# Mutating a minibinder against a CRM domain-containing protein

The target is a CRM domain-containing protein: MLSGKQKRFLRSMANGLQPIFQVGKGGVNENMVTQIAEALEVRELIKVSILQNCDENKDDVARALATGAKAQVVQVIGSVIVLYKESKENKEIKLP

The starting minibinder is: MSIHQRLFRQWTRIAYRMKRIRRRMREEGSTPELRRQMREALQQLQQVAQAMKEQGMYNQQFERELQDFKRVLQ

Predicted starting complex, target first:
Amino acid sequence: MLSGKQKRFLRSMANGLQPIFQVGKGGVNENMVTQIAEALEVRELIKVSILQNCDENKDDVARALATGAKAQVVQVIGSVIVLYKESKENKEIKLP
Amino acid sequence: MSIHQRLFRQWTRIAYRMKRIRRRMREEGSTPELRRQMREALQQLQQVAQAMKEQGMYNQQFERELQDFKRVLQ
């Protein structure tokens, strides 16, 4: 579980990111969770956007992605979710 | 799986491989073989980048990652 200080640090880093993955009409599925887990191993911190045609609640989408990828939700704001997971092989982010 | 998801997965898997090659370069030195593997992976990444541009999904985050890998070969 991330501390409040750690979440604030990650939110600050996330301001410089752009979404690299989009959740649309079909919502969250297993292939998507796998791709998110793979992306997190490469990048540790990612931004995911929720498209207007997604019927799922954004908090439910965030929870599903985070639970499935064994990641932490750093932020849910507007139509954007920020996820964090420490990489096993490519650690780059030093948490306070 | 959509075309966007397929391209995203291709990018992620190539980037993962390139980070592994970069780590080996740091541990073993930038040998001719490792440089060849990195150039091959970079060519593949550039092909995916072009396909992503055609699909309207390529942004500055992807561009920065591509440029970071290119600098490894400089």

All structures and binding outcomes here are computed predictions, and none comes from an experiment.

1. Problem: The binder's Gln61, in helix 3, hydrogen-bonds to the backbone of target Gln18 and rests against Ile20. Is the predicted effect of p.Gln61Phe on affinity positive, negative, or null? Solution: Strongly negative, so the starting design remains the baseline. The mutant has no reliably modelled binding position. Phenylalanine's side chain cannot make that hydrogen bond, and its ring may also crowd the target loop.

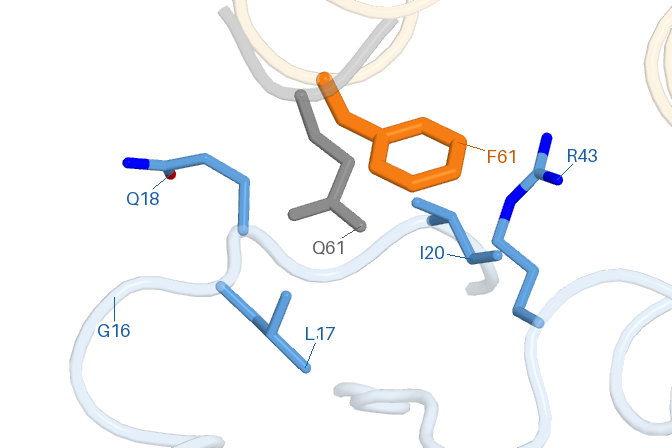
The p.Gln61Phe site, with the old side chain in gray, the new one in orange, and target residues including Gln18 and Ile20 in blue. Dashes in these pictures mark polar contacts in a single prediction; the description keeps to bonds found in a majority of the models.

2. Problem: Binder Thr12, in helix 1, sits against target Glu38 and Ala39. How does p.Thr12Asp compare with the baseline in predicted affinity? Solution: It falls far short and is dropped. Asp12 touches target Val42 and forms a salt bridge with Arg43, but binder Phe8 loses target Phe21, Gln35 and Ala39. A negative charge beside Glu38 probably shifts the helix, costing more than the new bridge repays.

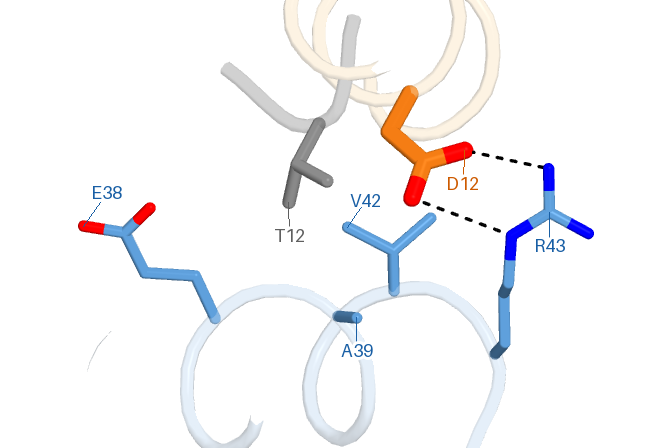
The p.Thr12Asp site with target Glu38, Ala39, Val42 and Arg43.

3. Problem: In helix 1, binder His4 only grazes target Gln22, while binder Phe8 nestles among target Ile20, Phe21, Gln35 and Ala39. Do p.His4Asn and p.Phe8Lys together weaken or strengthen the modelled grip? Solution: They weaken it greatly and are discarded. No convincing complex emerges. Placing a charge in a largely hydrophobic patch is the likelier cause, though this mutant cannot separate the mutations.

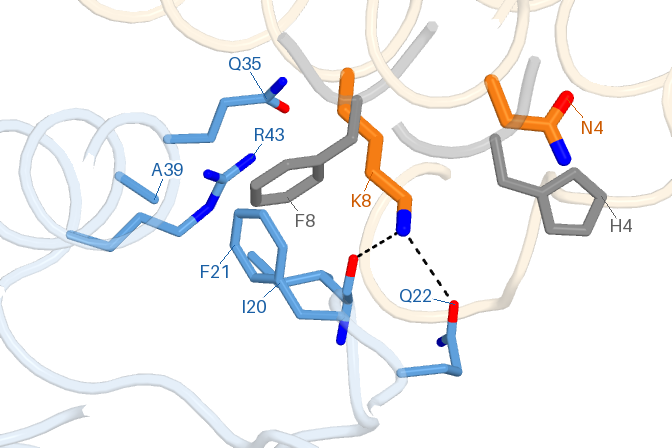
The p.Phe8Lys and p.His4Asn sites with target Ile20, Phe21, Gln22, Gln35 and Ala39.

4. Problem: Binder Gln5 touches target Phe21, and Arg9, a turn along helix 1, lies against target Gln35 and pairs with Glu38. Does combining p.Gln5His and p.Arg9Tyr reduce predicted affinity? Solution: Yes, it seems to drop sharply, and the baseline stays. The binder's placement becomes uncertain. Tyrosine cannot replace the salt bridge to Glu38, which may explain part of the loss.

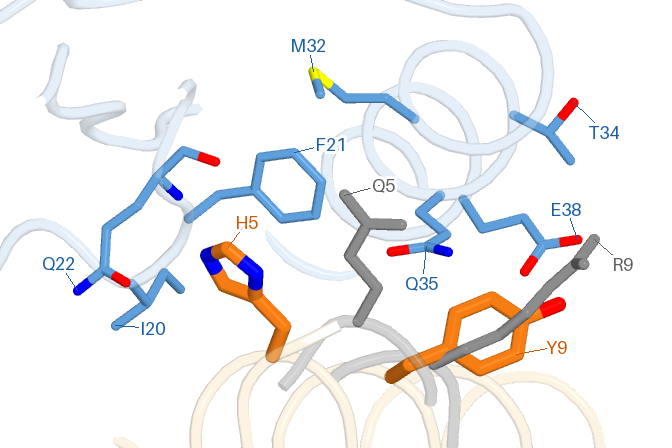
The p.Arg9Tyr and p.Gln5His sites with target Phe21, Gln35 and Glu38.

5. Problem: Binder Phe8 covers the target patch around Ile20 and Phe21, while Arg23, late in helix 1, bonds with target Glu89 and Asn90. Does p.Phe8Val with p.Arg23Pro rate as positive, negative, or null for computed affinity? Solution: Negative, most likely, so neither is kept. Val8 retains only target Phe21, and Pro23 makes no lasting contact. Valine is probably too small for the patch, and proline may also distort the helix.

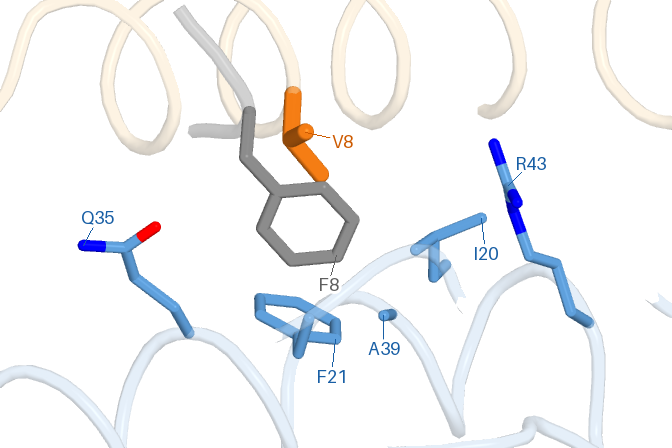
The p.Phe8Val site with target Ile20, Phe21, Gln35 and Ala39.

6. Problem: Binder Arg9 contacts target Gln35 and Glu38, and Gln60 in helix 3 hydrogen-bonds through its backbone to target Gln18. Is the predicted effect of p.Arg9Trp with p.Gln60Asn positive, negative, or null? Solution: Strongly negative, and both are dropped. No dependable binding mode appears. Asparagine could in principle keep a backbone bond, so suspicion falls on again replacing the arginine that pairs with Glu38.

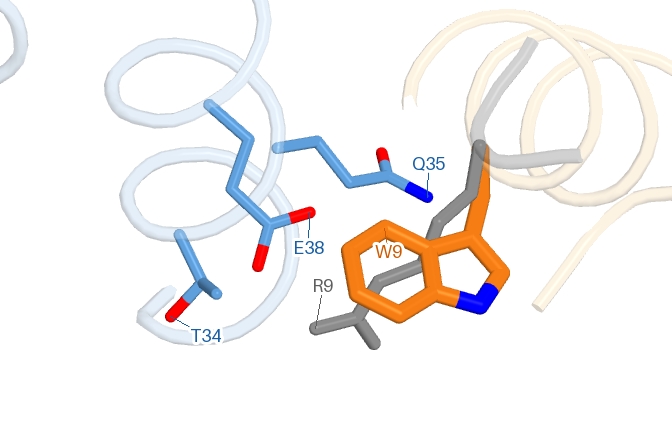
The p.Arg9Trp site with target Thr34, Gln35 and Glu38.

7. Problem: Binder Thr12 touches target Glu38 and Ala39. Farther along helix 1, Lys19 bonds to the backbone of target Val42, touches Asn90 and pairs with Glu92. How does p.Thr12Trp with p.Lys19Ser compare with the baseline in expected affinity? Solution: It falls far short and is set aside. The mutant cannot be placed reliably. Tryptophan may be too bulky, and serine too short to reach lysine's partners.

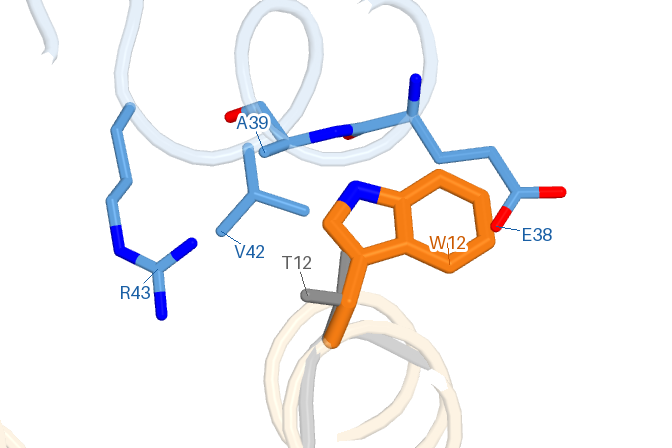
The p.Thr12Trp site, laid onto the earlier design's pose, with target Glu38, Ala39, Val42 and Arg43.

8. Problem: Does p.Thr12Asn, replacing the threonine against target Glu38 and Ala39, weaken or strengthen the modelled grip? Solution: It strengthens it, and this mutant becomes the baseline. Asn12 hydrogen-bonds to target Arg43. Binder Gln5 gains a hydrogen bond to target Asn31 and contact with Gln35, while binder Tyr16 switches its hydrogen bond from target Glu89 to Glu41. Asparagine resembles aspartate in size but is neutral, so it plausibly engages Arg43 without repelling Glu38.

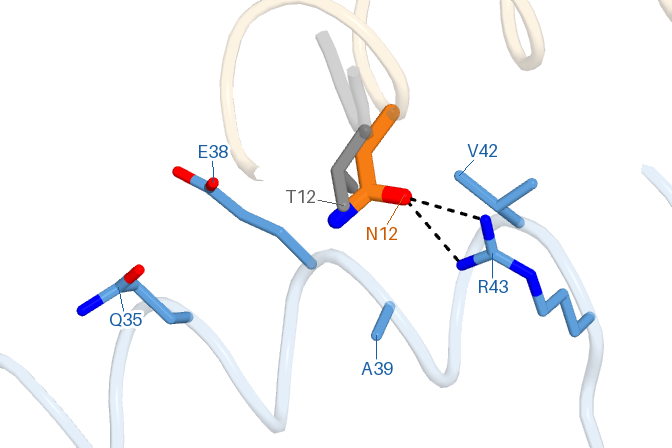
The p.Thr12Asn site with target Glu38, Ala39 and Arg43.

9. Problem: Binder Asn12 now hydrogen-bonds to target Arg43. Does p.Asn12Tyr reduce predicted affinity? Solution: Yes, it seems to fall steeply, so Asn12 stays. The prediction settles on no trustworthy complex. A large ring probably does not fit where the binder and target helices meet, which is consistent with the earlier tryptophan mutant.

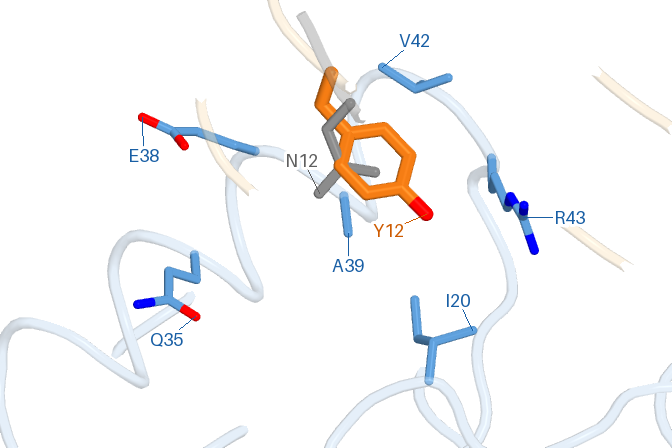
The p.Asn12Tyr site with target Glu38, Ala39, Val42 and Arg43.

10. Problem: Binder Asn12 bonds to target Arg43, and Asn59, in a binder loop, bonds to the backbone of target Pro19. Does p.Asn12Gly with p.Asn59Asp rate as positive, negative, or null for computed affinity? Solution: Very negative, most likely, and the baseline holds. The docking is uncertain. Glycine removes the side chain and may loosen helix 1, while aspartate cannot donate a hydrogen bond to Pro19's carbonyl. Either could be responsible.

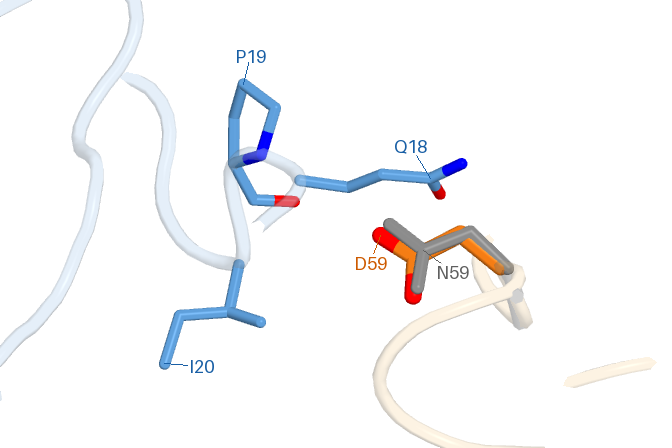
The p.Asn59Asp site, laid onto the earlier design's pose, with target Gln18, Pro19 and Ile20.

11. Problem: Binder Arg22 in helix 1 forms a salt bridge with target Glu92, as binder Glu65 in helix 3 does with target Arg43. Is the predicted effect of p.Arg22Asn with p.Glu65Asp positive, negative, or null? Solution: Negative, so neither carries forward. Asp65 keeps its bridge, but Asn22 has no stable partner, and binder Gln5, Asn12 and Tyr16 lose hydrogen bonds. The missing charge may matter, or the shorter acid may reposition Arg43.

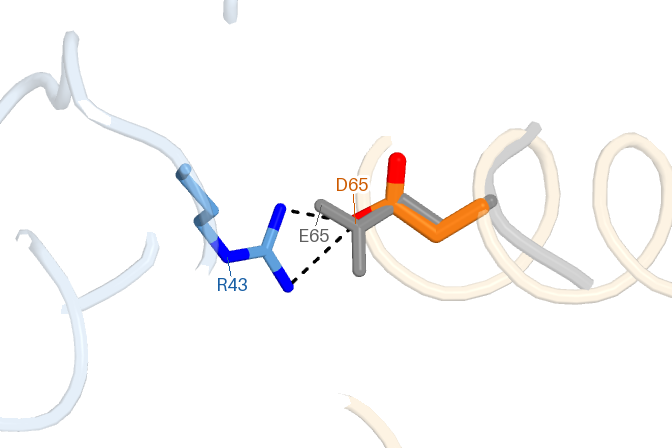
The p.Glu65Asp site with target Arg43.

12. Problem: Binder Gln5 bonds to target Asn31 and touches Gln35. Midway along helix 1, Tyr16 bonds to target Glu41 and leans on Val42 and Glu89. How does p.Gln5Val with p.Tyr16Phe compare in predicted affinity? Solution: It matches the baseline closely and is not adopted. Val5 and Phe16 keep the packing but lose the hydrogen bonds, suggesting that those bonds add little.

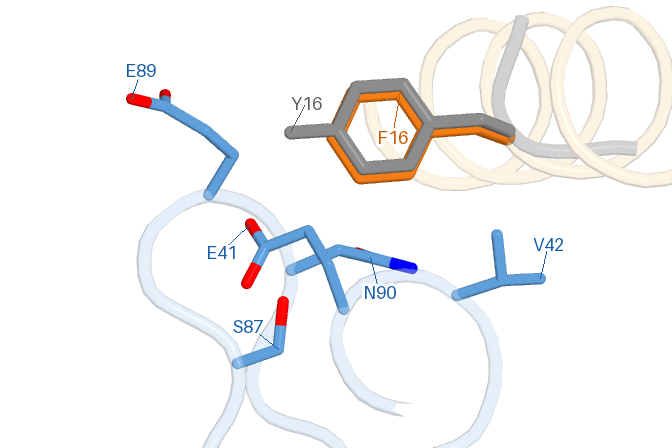
The p.Tyr16Phe site with target Glu41, Val42 and Glu89.

13. Problem: Binder Phe62, in helix 3, rests on target Ile20. Does p.Phe62Glu weaken or strengthen the modelled grip? Solution: It weakens it severely, so Phe62 stays. No credible bound arrangement is found. A carboxylate is a poor partner for isoleucine, and losing the ring may also disturb the binder's own core.

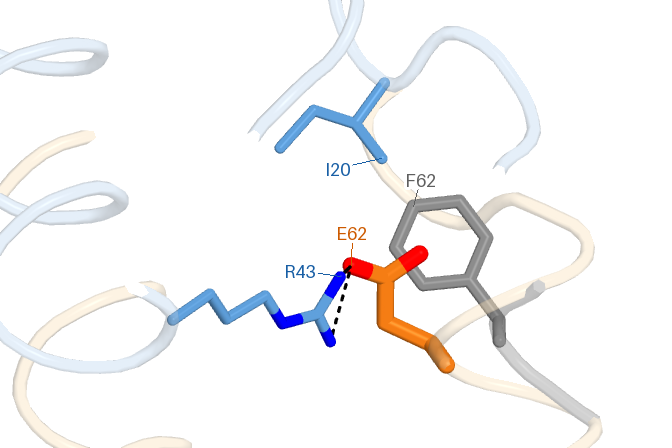
The p.Phe62Glu site with target Ile20 and Arg43.

14. Problem: Binder Tyr16 contacts target Glu41, Val42 and Glu89, and binder Gln60 bonds to target Gln18 through backbone and side chain. Does p.Tyr16Met with p.Gln60Tyr reduce predicted affinity? Solution: No, it seems steady, and the baseline is unchanged. Met16 lies against target Glu41, Val42 and Asn90, while Tyr60 keeps the backbone bond and leans on Gln18. Both positions appear to tolerate some variety.

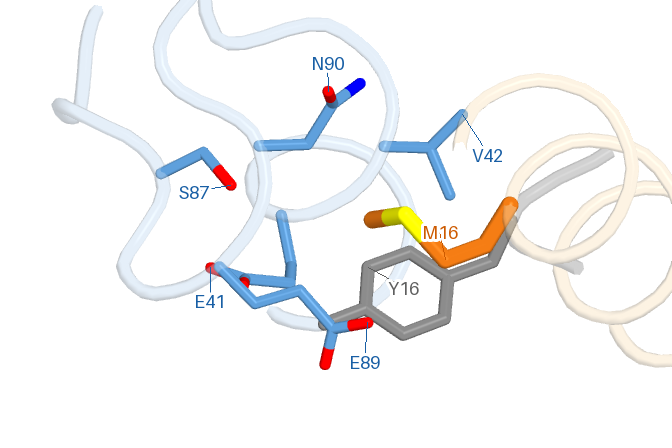
The p.Tyr16Met site with target Glu41, Val42, Glu89 and Asn90.

15. Problem: Binder Lys19 engages target Val42, Asn90 and Glu92, and binder Arg23 bonds to the backbone of target Glu89. Does p.Lys19Arg with p.Arg23Leu rate as positive, negative, or null for computed affinity? Solution: Very negative, most likely, and both are dropped. The binding geometry is unresolved. Arginine keeps lysine's charge but may not fit its site, while leucine gives up both charge and side-chain hydrogen bonding beside an acidic loop.

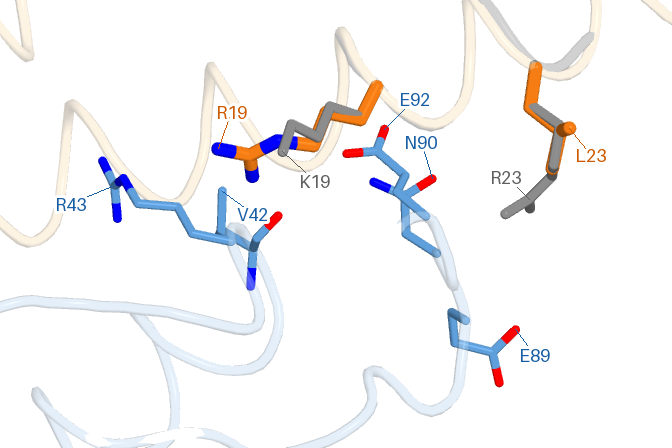
The p.Lys19Arg and p.Arg23Leu sites, laid onto the earlier design's pose, with target Val42, Glu89, Asn90 and Glu92.

16. Problem: Binder Tyr16 sits against target Glu41, Val42 and Glu89, while Ala51 in helix 2 has no regular contact with the target. Is the predicted effect of p.Tyr16Arg with p.Ala51Gly positive, negative, or null? Solution: Positive, and both join the baseline. Arg16 touches target Glu41 and forms a salt bridge with Glu89, against which binder Arg20 now also rests. Gly51 gains no target contact. A positive charge between glutamates is the likely benefit, though neither mutation is tested alone.

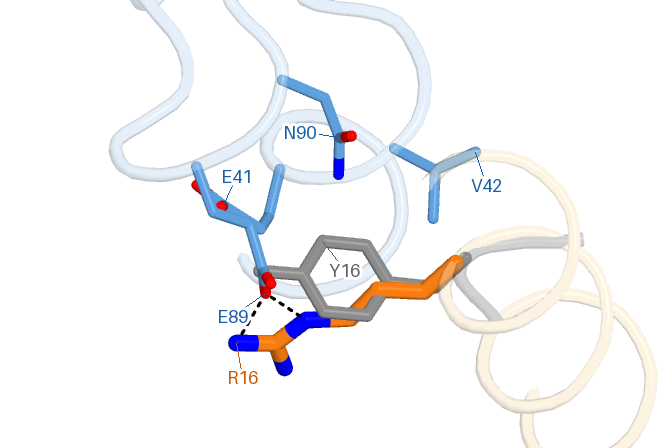
The p.Tyr16Arg site with target Glu41, Val42, Glu89 and Asn90.

The best design carries p.Thr12Asn, p.Tyr16Arg and p.Ala51Gly, and is predicted to bind far better than the start: MSIHQRLFRQWNRIARRMKRIRRRMREEGSTPELRRQMREALQQLQQVAQGMKEQGMYNQQFERELQDFKRVLQ

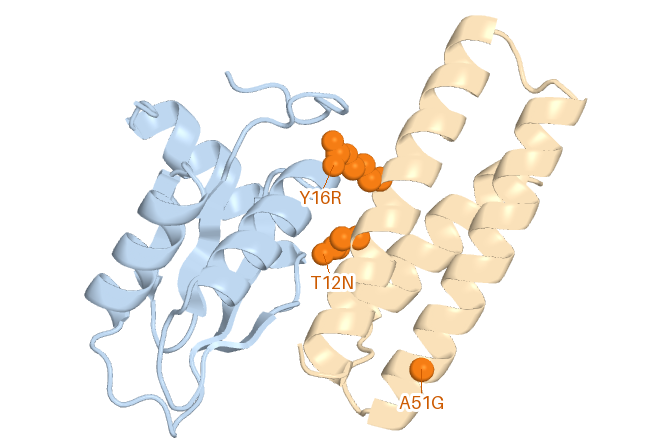
The final complex, with the target in pale blue, the binder in pale orange, and side chains that differ from the start as orange spheres.

Against this target, the predictions favor a hydrophobic anchor with polar contacts around it. Binder Phe8 and Phe62 cover the patch around target Ile20, while binder Asn59, Gln61 and Arg64 hydrogen-bond to the nearby target backbone. Binder position 12 does best with a small, neutral amide that reaches target Arg43, which also pairs with binder Glu65.

The predictions also favor long, positive side chains along helix 1: Arg9 for target Glu38, Arg16, Arg20 and Arg23 for target Glu89, and Lys19 and Arg22 for target Glu92. Support for these comes from contacts and paired mutations, so their individual worth is uncertain. Binder positions 5, 16 and 60 appear to leave room for variation. The changes to avoid are an acid at 12 or 62, a bulky ring at 12 or 61, and probably any that shrinks or charges Phe8 or strips positive charge from the binding face of helix 1.